Designing an antibody against an OmpH family outer membrane protein

The target is a bacterial OmpH family outer membrane protein: MKTILSLTAAFAFAATGATADTNTFQSIIGDAAKIQRDAQEISMQLKNKQPDFEAVKAKSEALSNDIKELRSDLAAFESTNPNLTGQQKKDWELVKTKAELLLIFSDQKNSLLSDGDVKKNRSMLRAYSDGIAKRAELLQQTAKRLSR

The starting antibody Fv, numbered sequentially along its heavy (H:) and light (L:) chains, is: VH: EVQLQESGPSLVKPSQTLSLTCSVTGDSISKNYWSWIRKFPGNKLEYMGYIYDESYIYYHPSLKSRISITRDTSKNQYYLQLNSVTTEDTATYYCASLNKDVWGAGTTVTVSS VL: DIVLTQSPATLSVTPGDSVSLSCRASQSILHALHWYQQKSHESPRLLIKYSPLLVSGIPSRFSGSGSGTDFTLSINSVETEDFGMYFCQQFYDLPYTFGGGTKLEIK

Computed backbone of the complex, before any changes:
């Protein structure tokens, strides 16, 4: 492992780690893309004339796990980047807020899945899923700004 | 049955810190969004923020410089602190869990000399 | 911030009348709107969640409609217990925001 004056040395300099920062942002962007994809698949299933609600429940569990993975990666980023300032700090706060909205919306959708007549609530379940997908898209855009 | 109850002073002087407690019964405060909301004279409601846990806290941007929301899971309580209050902070303060559809009864706080 | 505009500010009716209360959002919030009733000295009471879903235990004379930017709370045959304040609240984006309220009062 190289140190101070090479790419390997950049791994030893967490405070200057442009390569480490880029990889960390790519993990967050990838997490959000997976969340977006899962939410879109749920929405598409709910558009079917006869939705497969067991598939919706299974994908909703996967979506919840994807959001938990995102939260873990956000916590890791924050622990290695404690001193953001200016526009980077503003964008970081936006990323965190959008991630929390993903979890809130996912929890409310899952409550609706478990407590109600899922056929009666189909359009509402779709609305939540579309909202999750849109927020995941916006999170990706904000995280891409941070990576530049 | 989840129940929330606010407690704290009814009168606070300008420039002091407003401190309120929300006591939660019927459920653990772990892994949920616990909110503070206030209603001003004239019926204007303002969402102040939430705590999920110590890593996930949200504050309304207009309050961010002077608000703190914390919790104590061993007491099943969460707290509001609002620093440097003025008469404009006179309101009824509610604790709530919006995703569980439950509100406390509210506590009226007057900020006056 | 997403602004919610409620109209009318005050609605004076006789028991038995049917009424509609309006809430307009400054941008699309899909279905992410709640309706609350608040009587004097009480906490808000959730009537409608996710715009059209009537909360369990709320009388069927209450109904919600709309999506996107225009939302309506309807009360068929107002009863004396229905007088009080009505608020809409969006939970589409943070900070969550509330409308200015509609006071439903006896004529």
């Amino acid at each position: 492992m190289k140190t101070i004056l090479s790419l390997t040395a950049a791994f030893a300099f967490a405070a200057t780690g442009a390569t480490a920062d880029t990889n960390t942002f790519q993990s967050i962007i990838g997490d959000a893309a997976k969340i977006q994809r899962d939410a879109q698949e749920i929405s598409m299933q709910l558009k079917n004339k006869q939705p497969d609600f067991e598939a919706v429940k299974a994908k909703s569990e996967a979506l919840s796990n994807d959001i938990k993975e995102l939260r873990s990666d956000l916590a890791a980023f924050e622990s290695t980047n404690p001193n953001l300032t200016g526009q980077q700090k503003k964008d970081w706060e936006l990323v965190k807020t959008k991630a929390e909205l993903l979890l809130i919306f996912s929890d409310q959708k899952n409550s609706l899945l478990s407590d109600g007549d899922v056929k009666k609530n189909r359009s509402m379940l779709r609305a939540y899923s579309d909202g999750i997908a849109k927020r995941a898209e916006l999170l990706q855009q904000t995280a891409k700004r941070l990576s530049r | 049955e989840v129940q929330l109850q606010e407690s704290g002073p009814s009168l606070v002087k300008p420039s002091q810190t407003l401190s309120l407690t929300c006591s939660v019964t019927g459920d653990s405060i772990s892994k949920n969004y616990w909110s503070w909301i206030r209603k001003f004279p004239g019926n204007k409601l303002e969402y102040m923020g939430y705590i999920y846990d110590e890593s996930y806290i949200y504050y309304h941007p207009s309050l961010k410089s002077r608000i703190s929301i914390t919790r104590d899971t061993s007491k099943n309580q969460y707290y509001l602190q609002l620093n440097s209050v003025t008469t404009e902070d006179t309101a009824t303060y509610y604790c709530a869990s919006l995703n569980k559809d439950v509100w406390g009864a509210g506590t009226t706080v007057t900020v006056s000399s | 911030d997403i602004v919610l505009t409620q109209s009318p500010a005050t609605l004076s009716v006789t028991p038995g009348d049917s009424v509609s209360l309006s809430c307009r959002a400054s941008q699309s919030i899909l279905h992410a709107l709640h309706w609350y009733q608040q009587k004097s000295h009480e906490s808000p009471r959730l009537l409608i969640k996710y715009s059209p879903l009537l909360v369990s235990g709320i009388p069927s004379r209450f109904s919600g409609s709309g999506s996107g930017t225009d939302f309506t709370l309807s009360i068929n045959s107002v009863e004396t217990e229905d007088f009080g304040m009505y608020f809409c609240q969006q939970f589409y984006d943070l900070p969550y925001t509330f409308g200015g309220g509609t006071k439903l009062e006896i004529k």

Every structure and effect described here comes from a computed model of the interface, not from measurement.

What happens with H:Y33S, in CDR-H1?

Prediction: The variant binds much more weakly, and the starting design remains the template. H:Tyr33 hydrogen-bonds to the target's Glu100 and rests against Leu103 and Ile104 (unprefixed residues are always the target's). With serine, the model finds no reliable placement. So short a side chain probably cannot cover this hydrophobic stretch of helix.

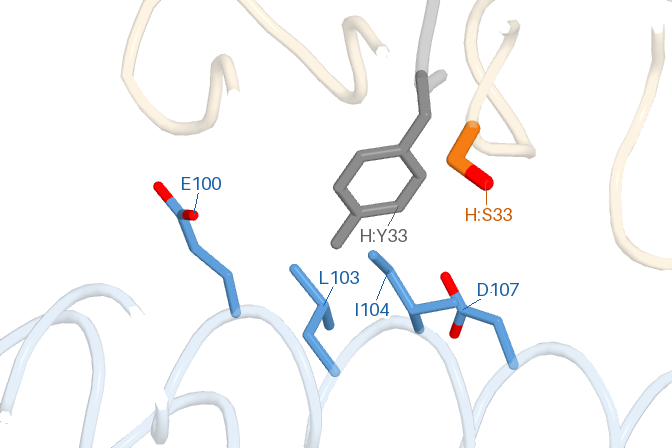
H:Y33S near Glu100, Leu103, Ile104 and Asp107, with the old side chain gray, the new one orange and target residues blue. Throughout, dashed lines are the polar contacts of just the one model drawn; a bond that most other predictions lack is treated as absent in the text.

What about H:Y33F + H:S55R + L:F91N?

Prediction: Binding is far weaker, so the template stays. Position H:33 keeps its ring but gives up the hydroxyl that bonds to Glu100. H:Ser55 has no lasting contact to lose, whereas L:Phe91 lies against Phe105, Gln108 and Tyr128. The variant's placement is uncertain, and no single mutation can be blamed.

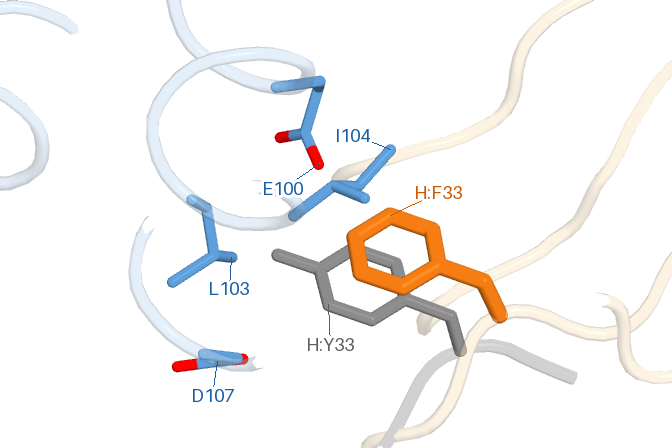
H:Y33F beside Glu100, Leu103, Ile104 and Asp107.

How does H:Y56N + L:Y92R + L:L94F fare?

Prediction: It binds much more weakly and is dropped. H:Tyr56 touches Arg71 and Glu100 and bonds to the Arg71 backbone. L:Tyr92 leans on Arg135 and bonds to it through its own backbone, while L:Leu94 meets Thr97 and Leu101. An arginine beside Arg135 might be repelled, but without a dependable model that is conjecture.

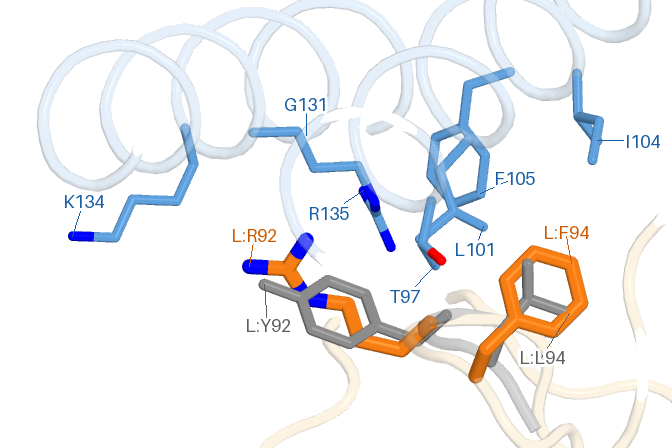
L:Y92R + L:L94F overlaid on the template's pose, with target residues including Leu101, Phe105 and Arg135.

What does H:Y33F + L:L53K do?

Prediction: The pair binds far more weakly, leaving the template unchanged. L:Leu53 only grazes Leu112, Asn121 and Met124, and the variant cannot be placed reliably. As in round 2, the hydroxyl bonding to Glu100 is removed. This template may depend on it, though neither round tests that alone.

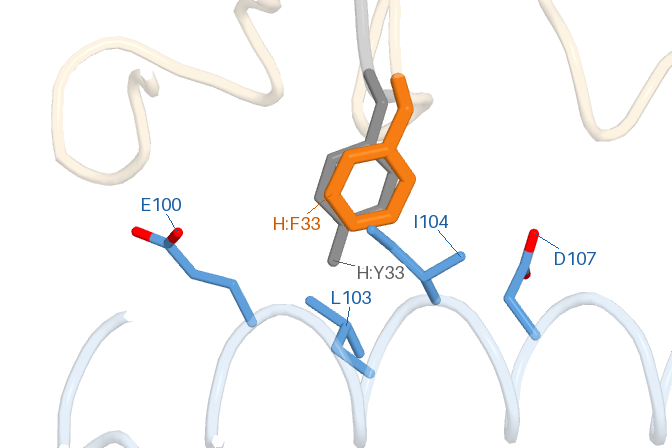
H:Y33F with Glu100, Leu103, Ile104 and Asp107 nearby.

Where does H:Y56S + L:F91N lead?

Prediction: This design binds more tightly and becomes the template. The antibody shifts on the target. H:Ser56 gives up tyrosine's hold on Arg71 and only brushes Glu100. L:Asn91 retains Phe105, loses phenylalanine's packing with Gln108 and Tyr128, and bonds through its backbone to Arg135. H:Tyr50 takes over the Glu100 hydrogen bond from H:Tyr33, and L:His31 leaves Met124. Removing two bulky rings may let the loops settle better, but the credit belongs to the pair.

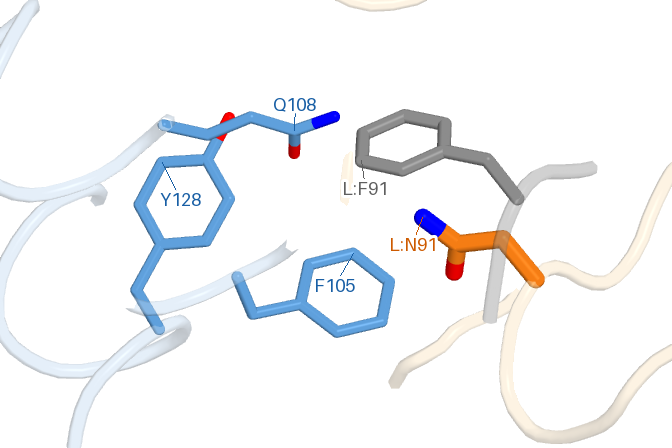
L:F91N among Phe105, Gln108 and Tyr128.

What follows from L:Y96F, in CDR-L3?

Prediction: Binding is tighter, and the mutation is carried forward. L:Tyr96 only skims Leu101, Ile104 and Phe105, whereas phenylalanine settles against Leu101. H:Tyr50 loses its packing with Glu100. The likely benefit is that a nonpolar patch no longer has to accommodate a hydroxyl.

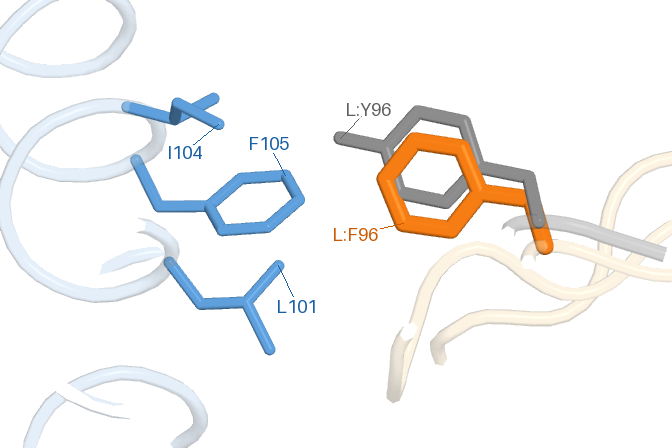
L:Y96F next to Leu101, Ile104 and Phe105.

And L:H31Y, in CDR-L1?

Prediction: The variant binds more tightly and is the new template. Histidine has no persistent contact here, but tyrosine lies across Met124 and Ala127, plausibly because its larger ring suits that nonpolar surface. The antibody shifts again, bringing L:Tyr50 onto Leu112, L:Pro52 onto Met124 and L:Tyr92 onto Phe105. In exchange, L:Leu30 leaves Lys134, L:Lys49 leaves Met124 and L:Tyr50 leaves Ala127.

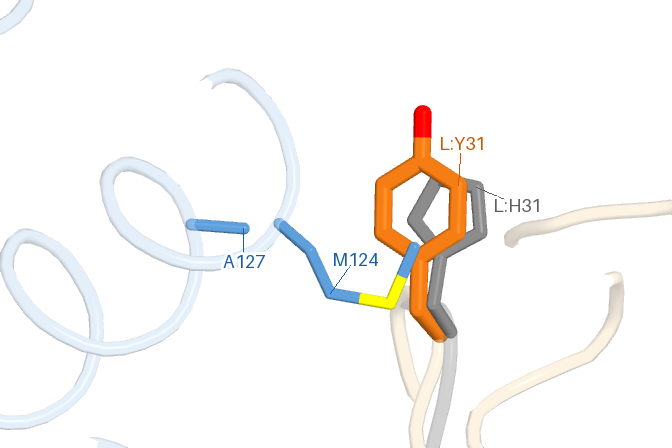
L:H31Y by Met124 and Ala127, with the old binder overlaid on the new pose.

What is the effect of H:S55R alone?

Prediction: Binding is weaker, and serine stays. H:Ser55, in CDR-H2, hardly reaches Arg71. Arginine adds contact with Ala75 and a backbone-mediated hydrogen bond with Lys96, so the contacts do not explain the loss. Perhaps a positive charge is unwelcome near Arg71 and Lys96.

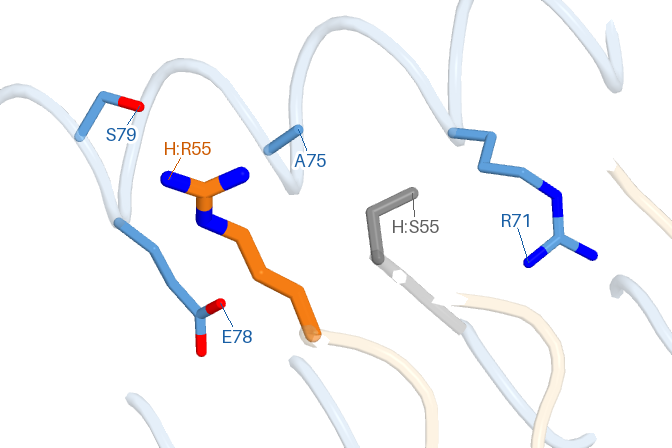
H:S55R near Arg71, Ala75, Glu78 and Ser79.

What comes of H:Y52G + H:S56K + L:D93N?

Prediction: The combination binds more weakly and is set aside. Glycine abandons H:Tyr52's contacts with Arg71 and Leu103. H:Ser56 by now hydrogen-bonds to Glu100, and lysine trades that for a place against the like-charged Arg71. Position L:93 stays peripheral. The antibody moves, gaining a salt bridge from H:Lys100 to Asp115, but H:Asp53 nears the like-charged Asp107 and L:Tyr31 leaves Met124 and Ala127. Lost packing and repulsion could both contribute.

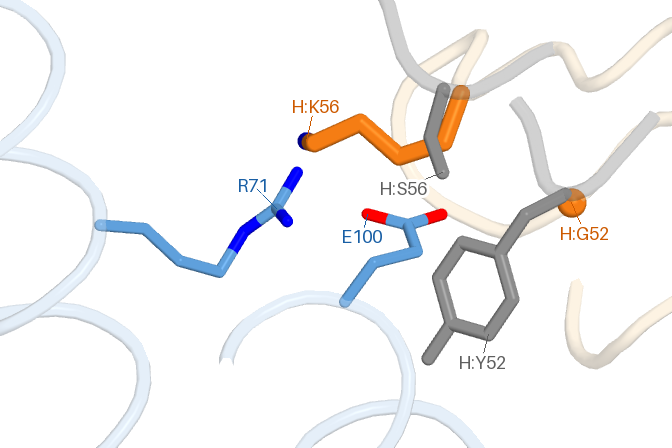
H:S56K + H:Y52G by Arg71 and Glu100, with the old binder overlaid on the new pose.

How about H:Y50R + L:Y92R + L:L94M?

Prediction: Much weaker binding results, and the template holds. H:Tyr50 bonds to Glu100 and touches Ile104, L:Tyr92 meets Phe105 and Arg135, and L:Leu94 covers Leu101 and Ile104. The variant has no trustworthy placement. Swapping rings for charges over this largely hydrophobic surface is a plausible cause, although the mutations cannot be separated.

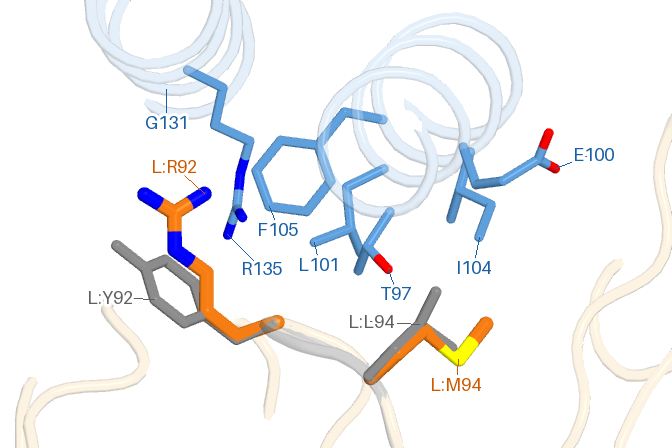
L:Y92R + L:L94M overlaid on the template's pose, with target residues including Leu101, Ile104, Phe105 and Arg135.

What happens with H:Y33F + H:Y58I + L:L53K?

Prediction: The design binds more tightly, and all three mutations join the template. H:Phe33 keeps tyrosine's contacts with Leu103, Ile104 and Asp107. It loses a hydrogen bond to Asp107, but H:Asn99 supplies one. H:Ile58 reaches Glu100, where tyrosine had no lasting contact. L:Leu53 rested on Met124, and lysine adds Leu112, packing and a hydrogen bond with Asn121, and a salt bridge to Asp115. L:Leu30 also gains Phe105.

Two of these mutations fared badly together in round 4. The difference may be that H:Tyr50 now holds Glu100, making the H:33 hydroxyl dispensable, though H:Ile58 could also matter.

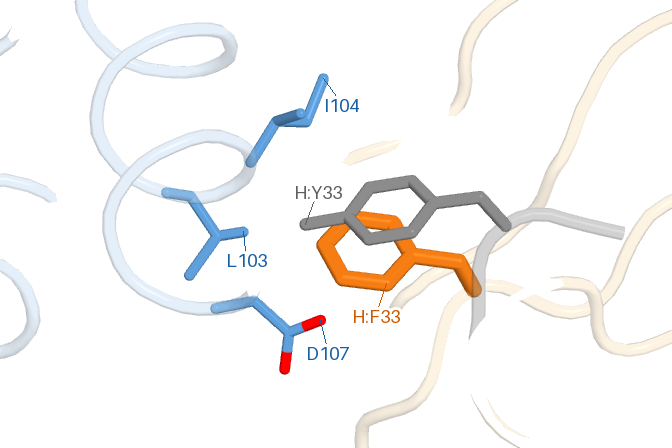
H:Y33F against Leu103, Ile104 and Asp107.

What does L:P52D do in CDR-L2?

Prediction: Binding tightens, and aspartate is kept. Proline sits against Met124, which aspartate scarcely reaches, and L:Lys53 loses its salt bridge to Asp115. These contacts do not account for the gain.

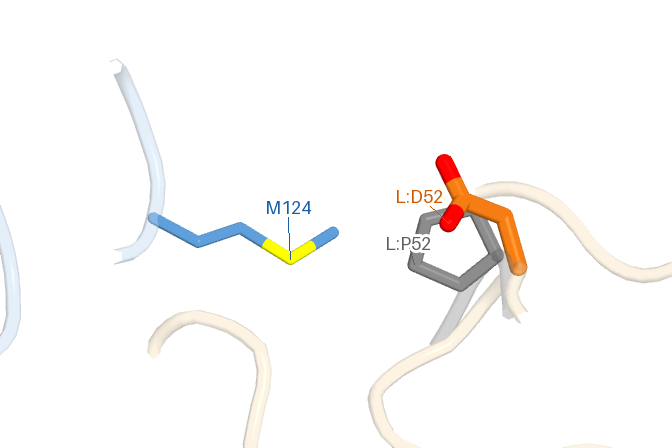
L:P52D beside Met124.

How does L:Y31N compare?

Prediction: It binds more weakly, so tyrosine remains. Asparagine keeps Met124 and hydrogen-bonds to Tyr128, but loses Ala127. L:Leu30 gains Tyr128, while L:Tyr50 loses it and L:Lys53 leaves Met124. Together with round 7, this suggests that broad nonpolar coverage here is worth more than an extra polar bond.

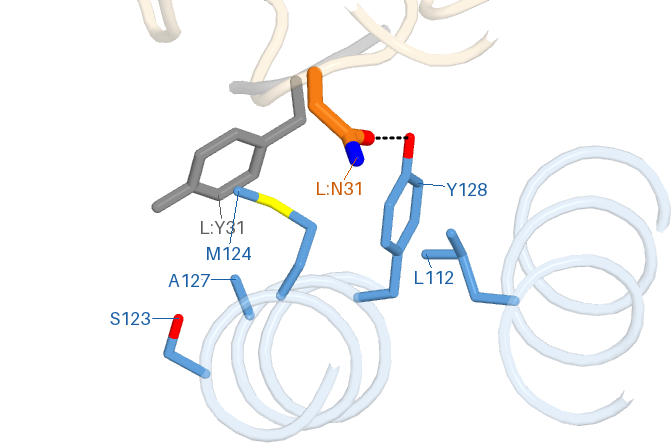
L:Y31N with target residues including Met124, Ala127 and Tyr128.

What about H:S55D + L:D52I?

Prediction: Binding is about the same, and the template is retained. Aspartate at H:55, like serine, only brushes Arg71 and Ala75. L:Ile52 restores packing with Met124, and the salt bridge from L:Lys53 to Asp115 returns, while L:Leu30 leaves Ala127. Either these changes matter little or they cancel.

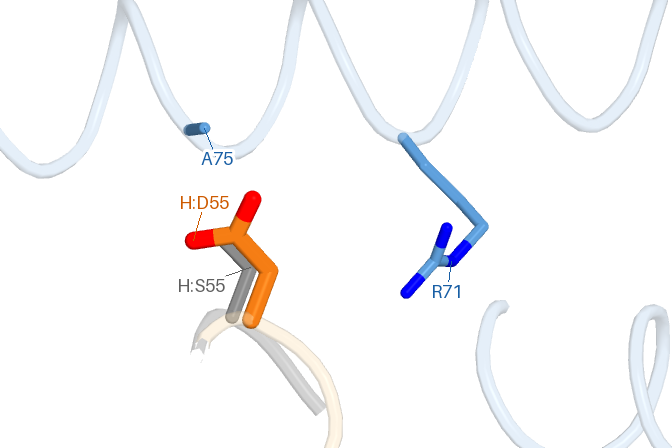
H:S55D near Arg71 and Ala75.

What if three starting residues return, with H:F33Y + L:K53L + L:N91F?

Prediction: The variant binds far more weakly and is discarded. H:Tyr33 keeps the ring's packing and bonds to Asp107, as H:Asn99 loses that bond. L:Leu53 gives up lysine's close fit with Leu112, Asn121 and Met124. L:Phe91 merely rests on Gln108, to which asparagine now hydrogen-bonds. H:Tyr50 and L:Leu94 stop packing with Glu100, and new contacts from H:Lys64 to Glu93 and L:Tyr92 to Arg135 do not compensate. The lost light-chain hydrogen bonds may be important, but no reversal is tested alone.

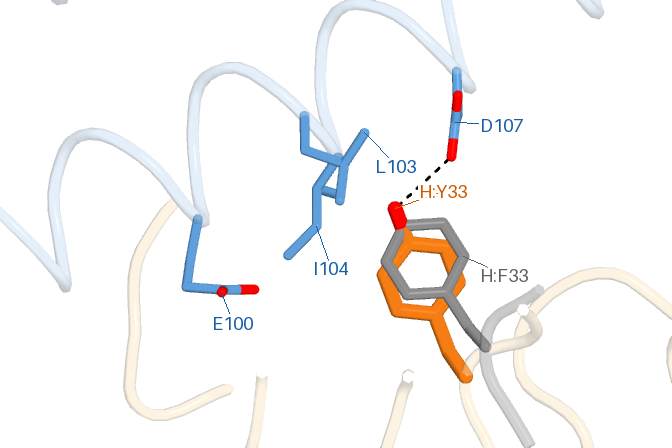
H:F33Y beside Glu100, Leu103, Ile104 and Asp107.

The best design is the template from round 12, carrying H:Y33F + H:Y56S + H:Y58I + L:H31Y + L:P52D + L:L53K + L:F91N + L:Y96F. It is predicted to bind far more tightly than the start, with a confidently modelled interface.

Its sequence is: VH: EVQLQESGPSLVKPSQTLSLTCSVTGDSISKNFWSWIRKFPGNKLEYMGYIYDESSIIYHPSLKSRISITRDTSKNQYYLQLNSVTTEDTATYYCASLNKDVWGAGTTVTVSS VL: DIVLTQSPATLSVTPGDSVSLSCRASQSILYALHWYQQKSHESPRLLIKYSDKLVSGIPSRFSGSGSGTDFTLSINSVETEDFGMYFCQQNYDLPFTFGGGTKLEIK

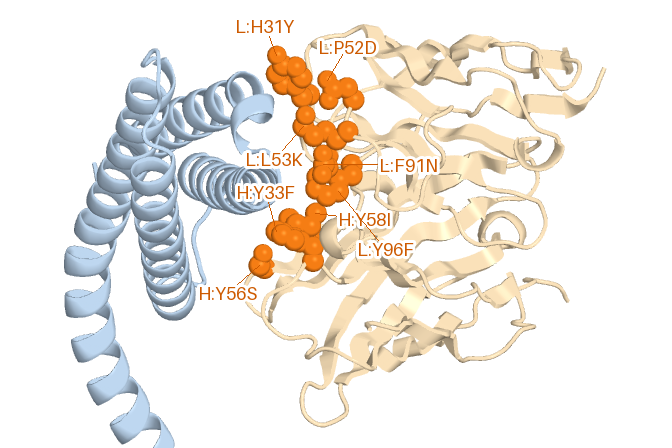
The final complex, with the target pale blue, the antibody pale orange and side chains that differ from the start as orange spheres.

So what does this target want from a binder? The predictions favor nonpolar cover for the helical patch of Leu101, Leu103, Ile104 and Phe105, supplied by rings at H:33, H:50, H:52, L:92 and L:96 and by leucines at L:30 and L:94. They also favor tyrosine at L:31 over Met124 and Ala127, with L:Tyr50 alongside on Leu112 and Tyr128.

Around these patches, the favored design offers well-placed polar partners: H:Tyr50 and H:Ser56 for Glu100, H:Asn99 for Asp107, L:Asn91 for Gln108, L:Lys53 for Asn121, H:Asp53 for Arg71 and the L:92 backbone for Arg135. Aspartate is preferred to proline at L:52, for reasons the contacts leave open.

The predictions argue against serine at H:33, smaller polar residues at L:31 and positive charge near Arg71. Less firmly, since they appear only in combinations, they discourage glycine at H:52 and arginine at H:50 or L:92. An added contact is no guarantee of tighter predicted binding, and mutations that fare poorly on one template may be favored once their neighbors change.